# Mutating an antibody Fv against a DUF1797 protein

The target was a DUF1797 domain-containing protein from Bacillaceae.

Target sequence: MSLDHIKNMLKTMMFYGNSQITQTVSKNQKTILSVSYKKENNMFEITYLEPAAIETHSDVDSTALAIEEAIHSHVKTPS

Starting Fv (heavy chain H: and light chain L:, each numbered sequentially; target residues carry no prefix): VH: EVQLVESGGGLVQPGGSLRLSCAASGFTFSDYDMSWVRQAPGKGLEWVSLISDYDFIFYADSVKGRFIISRDNSKNTLYLQMNSLRAEDTAVYYCARNLDGYYSGVWGQGTTVTVSS VL: DIQLTQSPSFLSASVGDRVTITCRASQGVENYFAWYQQKPGKAPKLLIYGVSSLQSGVPSRFSGSGSGTEFKLTISSLQPEDFATYYCQQSEFPSDITFGQGTRLEIK

All structures and binding effects here were computed, not measured, and may be mistaken.

## Variant 1

Together, H:S30Y, H:S52I and H:D53N were predicted to impair binding. In the parent, the starting Fv, the backbones of H:Ser30 and H:Asp53 hydrogen-bonded to Lys27. H:Asp53 also bonded to the Met1 backbone, and H:Ser52 lay against Met9. The variant had no reliable pose, so crowding by the larger side chains was only a guess.

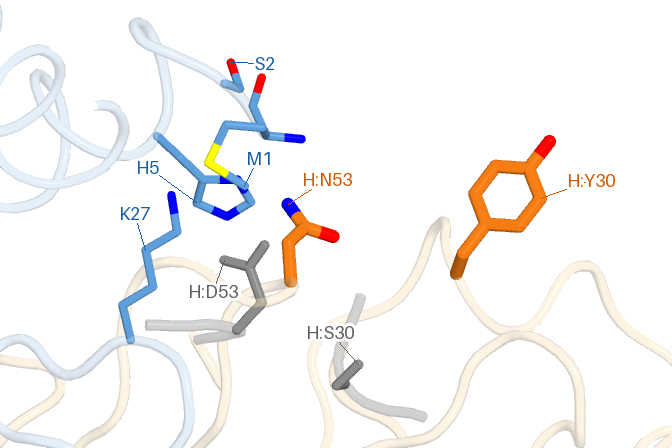
H:D53N and H:S30Y near Met1, His5 and Lys27, with old side chains gray, new ones orange and target residues blue. The close-ups each come from a single predicted structure, whose polar contacts are dashed; some don't hold up in repeat predictions, and the text doesn't count them.

## Variant 2

With L:F93L and L:S95D, predicted binding was reduced. Both original CDR-L3 residues only grazed Thr12 and Tyr16, with L:Phe93 also brushing Asn8 and Lys11. Such light contacts did little to explain the loss, and the variant's placement was uncertain.

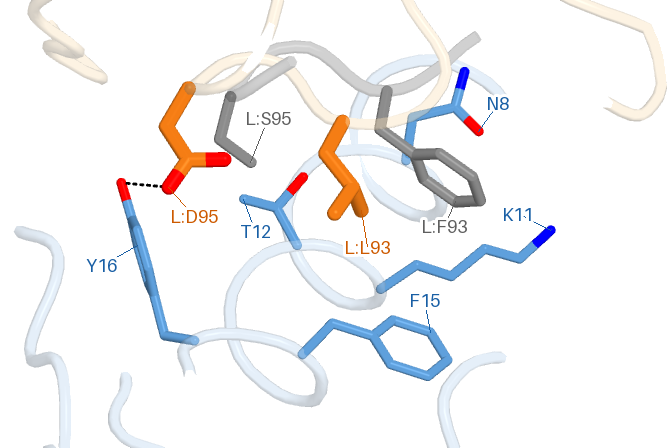
L:F93L and L:S95D beside Lys11, Thr12, Phe15 and Tyr16.

## Variant 3

H:S30Y with L:F93A came out behind in the prediction. Tyrosine could in principle have kept the backbone bond to Lys27, while alanine removed the ring near Lys11. Without a trustworthy pose, neither could be singled out.

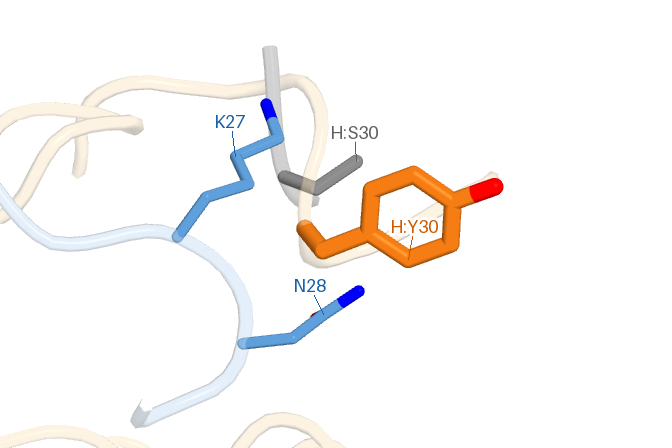
H:S30Y near Lys27 and Asn28.

## Variant 4

H:Y54W, H:F58M and L:P94A left predicted binding about unchanged. H:Trp54 kept tyrosine's contacts with Met1, Val25, Lys27, Ile32 and Ile71 and its backbone bond to Ser26, and also reached His74, suggesting room for a larger ring. H:Met58 held Thr12 but traded Met9 for Tyr16. L:Ala94 merely skimmed Asn8 and Thr12, whereas proline had rested on Met9 and Thr12, and H:Asp55 lost its packing against Ser26. Gains and losses may have cancelled, and the parent was kept.

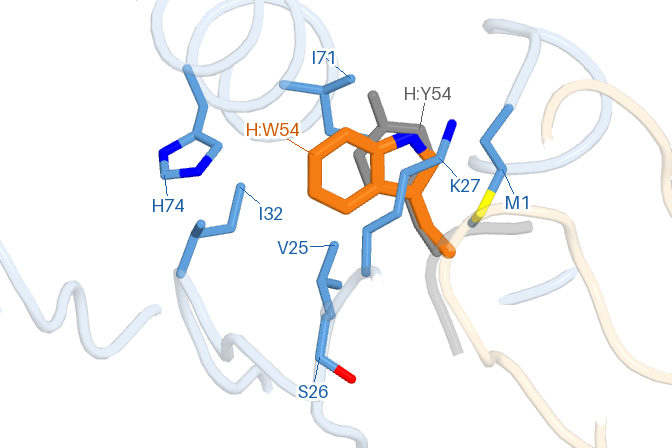
H:Y54W among Met1, Val25, Lys27, Ile32, Ile71 and His74.

## Variant 5

The combination of H:D55S, H:L99I and L:F93G was predicted to be harmful and gave no dependable pose. H:Asp55 had hydrogen-bonded to Ser26, which a shorter serine might not reach. Glycine removed the L:Phe93 ring and may have loosened that loop. H:Leu99 had made no lasting target contact.

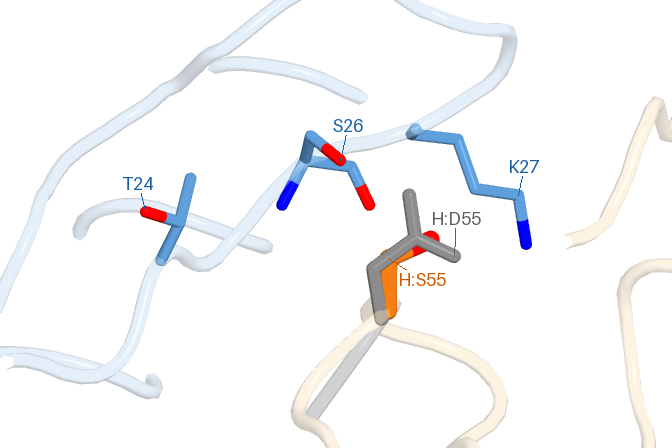
H:D55S, laid onto the parent's pose, near Thr24, Ser26 and Lys27.

## Variant 6

Predicted binding fell with H:D53P, H:D55F and L:F93Y. Tyrosine added only a hydroxyl, but the CDR-H2 mutations removed carboxylates from residues that had bonded to Met1 and Ser26, and proline restricts the backbone. These were plausible causes, though the modelled complex was too uncertain to check.

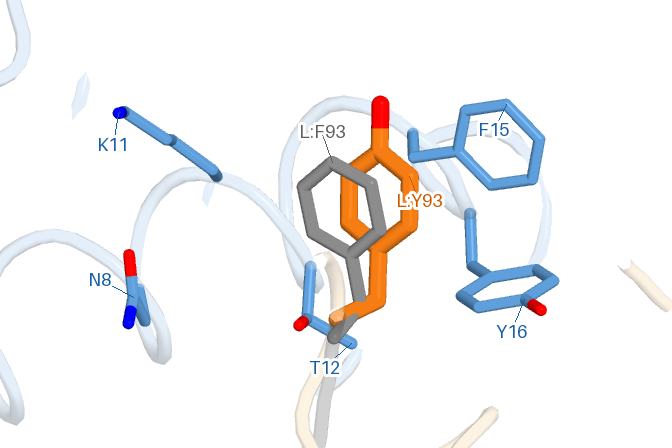
L:F93Y beside Asn8, Lys11, Thr12 and Phe15.

## Variant 7

H:D33A, H:Y102R and L:S95D were predicted to impair binding. H:Asp33 and H:Tyr102 had both hydrogen-bonded to the helical His5, and the tyrosine also leaned on it. Alanine cannot make that side-chain bond, and arginine lacks the ring. No clear pose emerged, and the aspartate near Tyr16 may also have contributed.

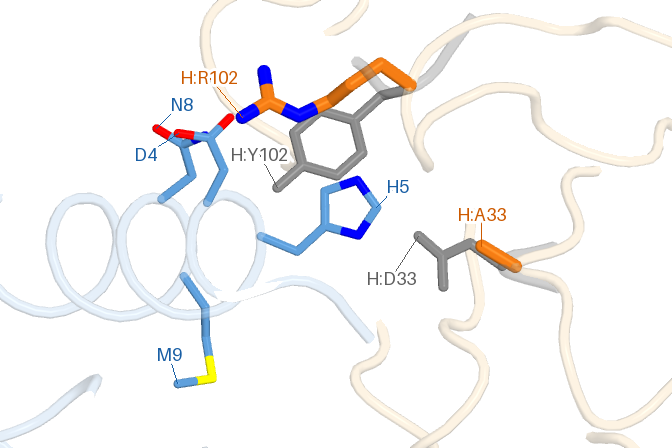
H:Y102R and H:D33A around Asp4, His5, Asn8 and Met9.

## Variant 8

The pair H:S52V and L:P94I fell behind the parent in the prediction. Both original residues sat against Met9, with L:Pro94 also on Thr12. Branched side chains may have been too bulky against this helix, but the variant could not be placed reliably.

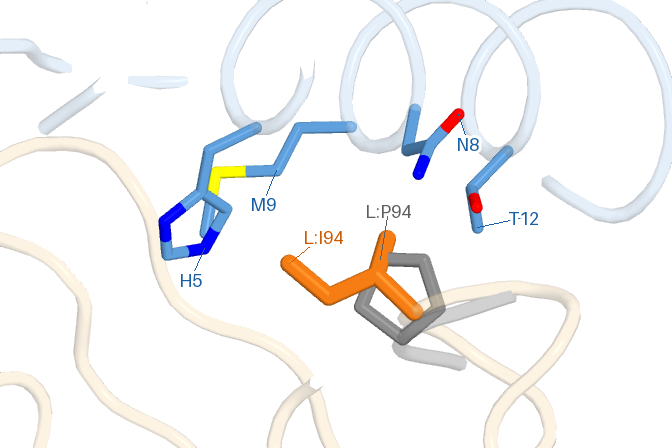
L:P94I, laid onto the parent's pose, near Asn8, Met9 and Thr12.

## Variant 9

H:S52N and H:D55Q reduced predicted binding and left the pose unresolved. Both were polar but longer than the residues that had met Met9 and Ser26, so fit may have mattered more than polarity alone.

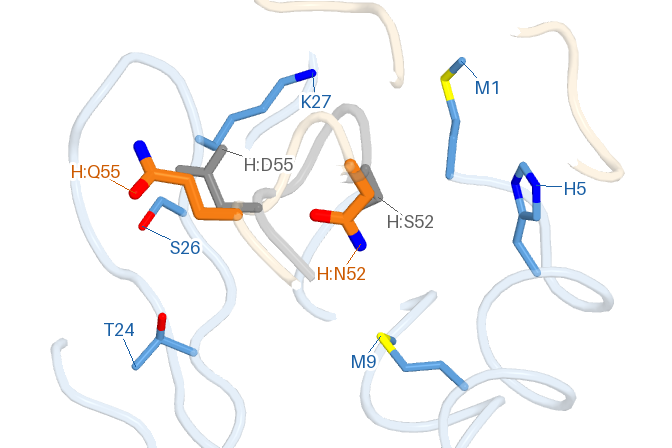
H:D55Q and H:S52N near Met9, Ser26 and Lys27.

## Variant 10

H:S52V combined with H:I57F was predicted to be harmful, with no convincing pose. H:Ile57 had bonded to Gln23 through its backbone, so a ring offered no obvious gain. Every enlargement of H:Ser52 had now accompanied a loss, hinting at little room beside Met9, although none was tested alone.

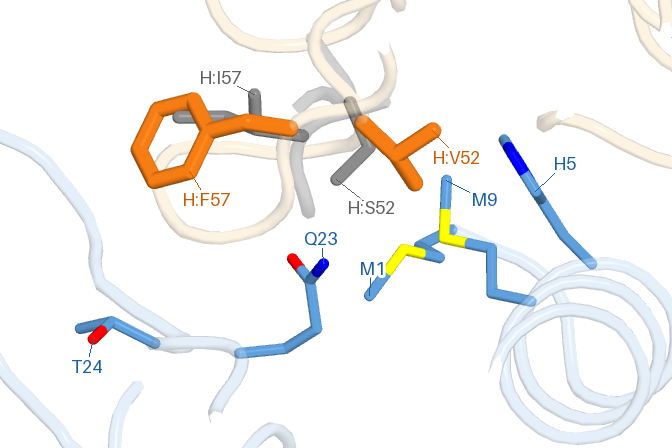
H:I57F and H:S52V, laid onto the parent's pose, near Met9, Gln23 and Thr24.

## Variant 11

With H:Y54H, L:P94S and L:S95M, the design came out behind in the prediction. The smaller, more polar histidine probably suited Val25, Ile32 and Ile71 less well than tyrosine or tryptophan. The light-chain mutations also altered the surface facing Thr12, and no firm pose separated these effects.

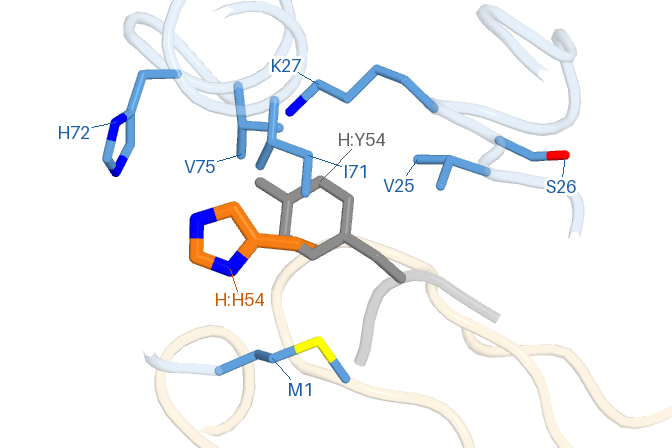
H:Y54H near Met1, Val25, Lys27 and Ile71.

## Variant 12

H:F56L, H:I57L and H:F58L were predicted to impair binding. H:Phe56 had bridged Met9 in the helix and Val25 in the strand, while H:Phe58 covered Met9 and Thr12, and H:Ile57 bonded to Gln23. The pose became doubtful, suggesting that leucine's hydrophobicity could not replace the broad rings.

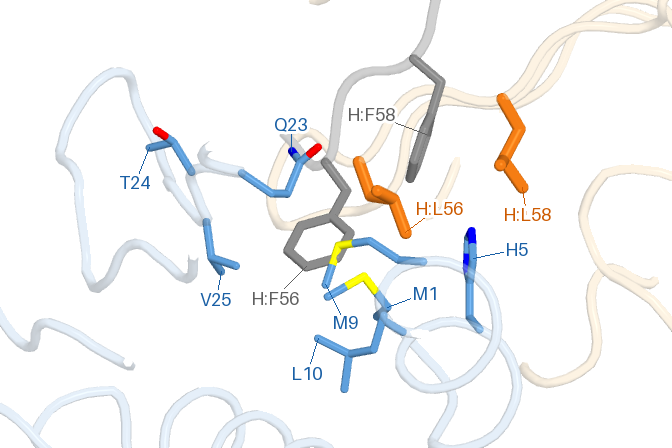
H:F56L and H:F58L near Met9, Gln23 and Val25.

## Variant 13

Predicted binding was reduced by H:Y54K, H:F56N and H:F58K. Charged or polar groups replaced the CDR-H2 rings that had covered Met9, Val25 and Ile71. Burying such groups against nonpolar surface is costly, which may explain why no credible pose was found.

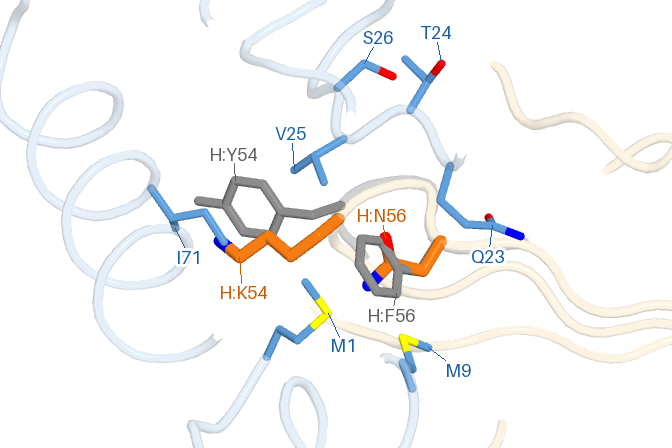
H:Y54K and H:F56N, laid onto the parent's pose, near Met1, Met9, Val25 and Ile71.

## Variant 14

H:N98L, H:Y103F and L:P94A were predicted to improve binding greatly, and this variant became the parent. L:Ala94 kept proline's contacts with Met9 and Thr12 and added a backbone hydrogen bond to Thr12; unlike proline, alanine has an amide hydrogen to donate. Yet the same mutation had made no such bond in variant 4, so it could not take sole credit. The CDR-H3 positions had no persistent target contact before or after, and may have acted by shaping their loop.

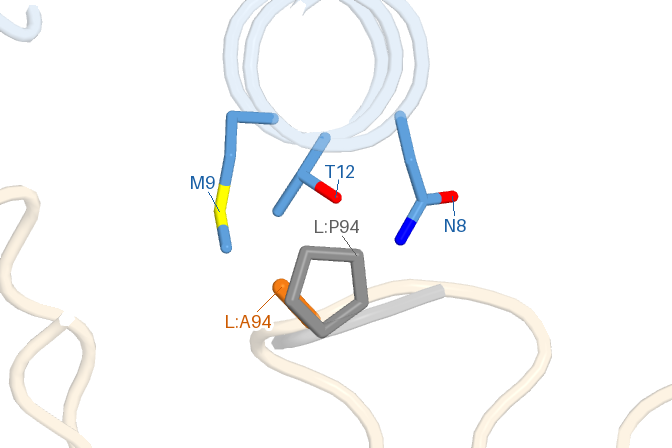
L:P94A beside Asn8, Met9 and Thr12.

## Variant 15

H:S30G, H:D53E and H:Y54L came out far behind the new parent in the prediction, without a reliable pose. Leucine may have covered too little of the H:Tyr54 site between Met1, Val25, Ile32 and Ile71. The other mutations could have disturbed the backbone bonds to Lys27.

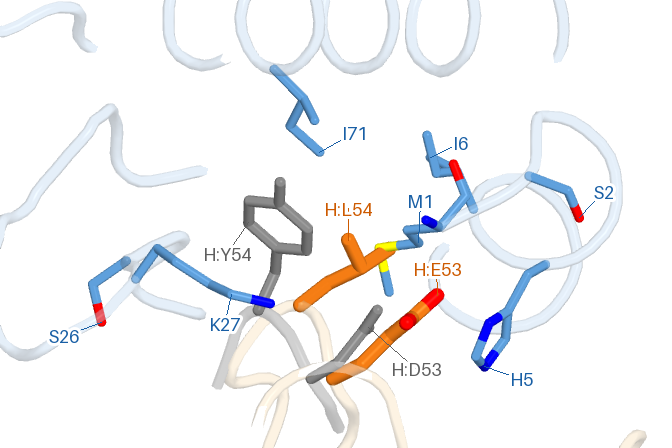
H:Y54L and H:D53E, laid onto the parent's pose, near Met1, Ser26, Lys27 and Ile71.

## Variant 16

With H:L99I and L:S95A, predicted binding was improved, and both were carried forward. L:Ala95 settled against Thr12 and Tyr16, which serine had only grazed, and H:Phe58 gained contact with Tyr16. A small nonpolar group plausibly fitted better here than serine, or the aspartate and methionine tried earlier. H:Ile99, like leucine, had no stable target contact, and its share was unknown.

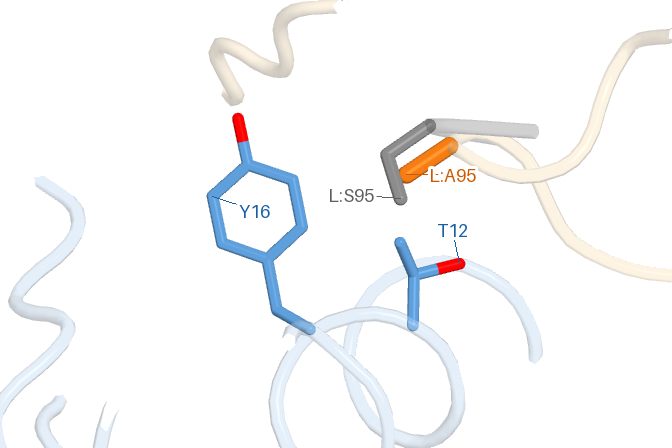
L:S95A beside Thr12 and Tyr16.

## Variant 17

H:Y54D and H:Y59R were predicted to impair binding severely, and the pose was uncertain. Aspartate put a short, charged group in the largely hydrophobic H:Tyr54 site, the likelier cause. H:Tyr59 had bonded to Tyr16 through its backbone, which arginine might have preserved or displaced.

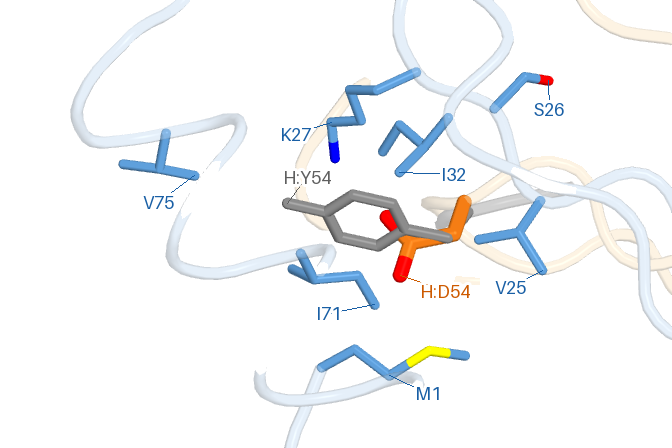
H:Y54D, laid onto the parent's pose, near Val25, Lys27, Ile32 and Ile71.

## The best design

Variant 16 was best overall, carrying H:N98L, H:L99I, H:Y103F, L:P94A and L:S95A. It came out far ahead of the starting Fv in the prediction, with a confidently modelled interface.

Final Fv: VH: EVQLVESGGGLVQPGGSLRLSCAASGFTFSDYDMSWVRQAPGKGLEWVSLISDYDFIFYADSVKGRFIISRDNSKNTLYLQMNSLRAEDTAVYYCARLIDGYFSGVWGQGTTVTVSS VL: DIQLTQSPSFLSASVGDRVTITCRASQGVENYFAWYQQKPGKAPKLLIYGVSSLQSGVPSRFSGSGSGTEFKLTISSLQPEDFATYYCQQSEFAADITFGQGTRLEIK

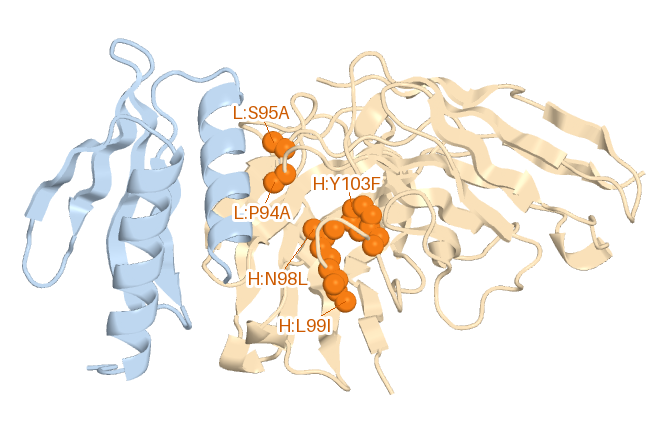
The final complex, with the target pale blue, the binder pale orange and side chains that differ from the start as orange spheres.

## What the target wanted from a binder

The predictions favored an aromatic CDR-H2: tyrosine, or possibly tryptophan, at H:54 against Met1, Val25, Ile32 and Ile71, and phenylalanines at H:56 and H:58 around Met9 and Gln23. Backbone bonds to Tyr16, Gln23, Ser26 and Lys27 supported these rings, as did hydrogen bonds from H:Asp33 to His5, H:Asp55 to Ser26 and framework H:Asn73 to Asn28.

In CDR-L3, they favored alanines at L:94 and L:95 against Met9, Thr12 and Tyr16, and keeping L:Phe93, which finally rested on Lys11 and Phe15. The more hydrophobic H:Leu98 and H:Phe103 accompanied the largest predicted gain without steadily touching the target.

The changes to avoid, on these predictions, were smaller or charged residues at H:54, loss of the H:56 and H:58 rings together, bulk at H:52 or L:94, and removal of the polar partners of His5 and Ser26. Because every variant combined mutations, these preferences remained inferences.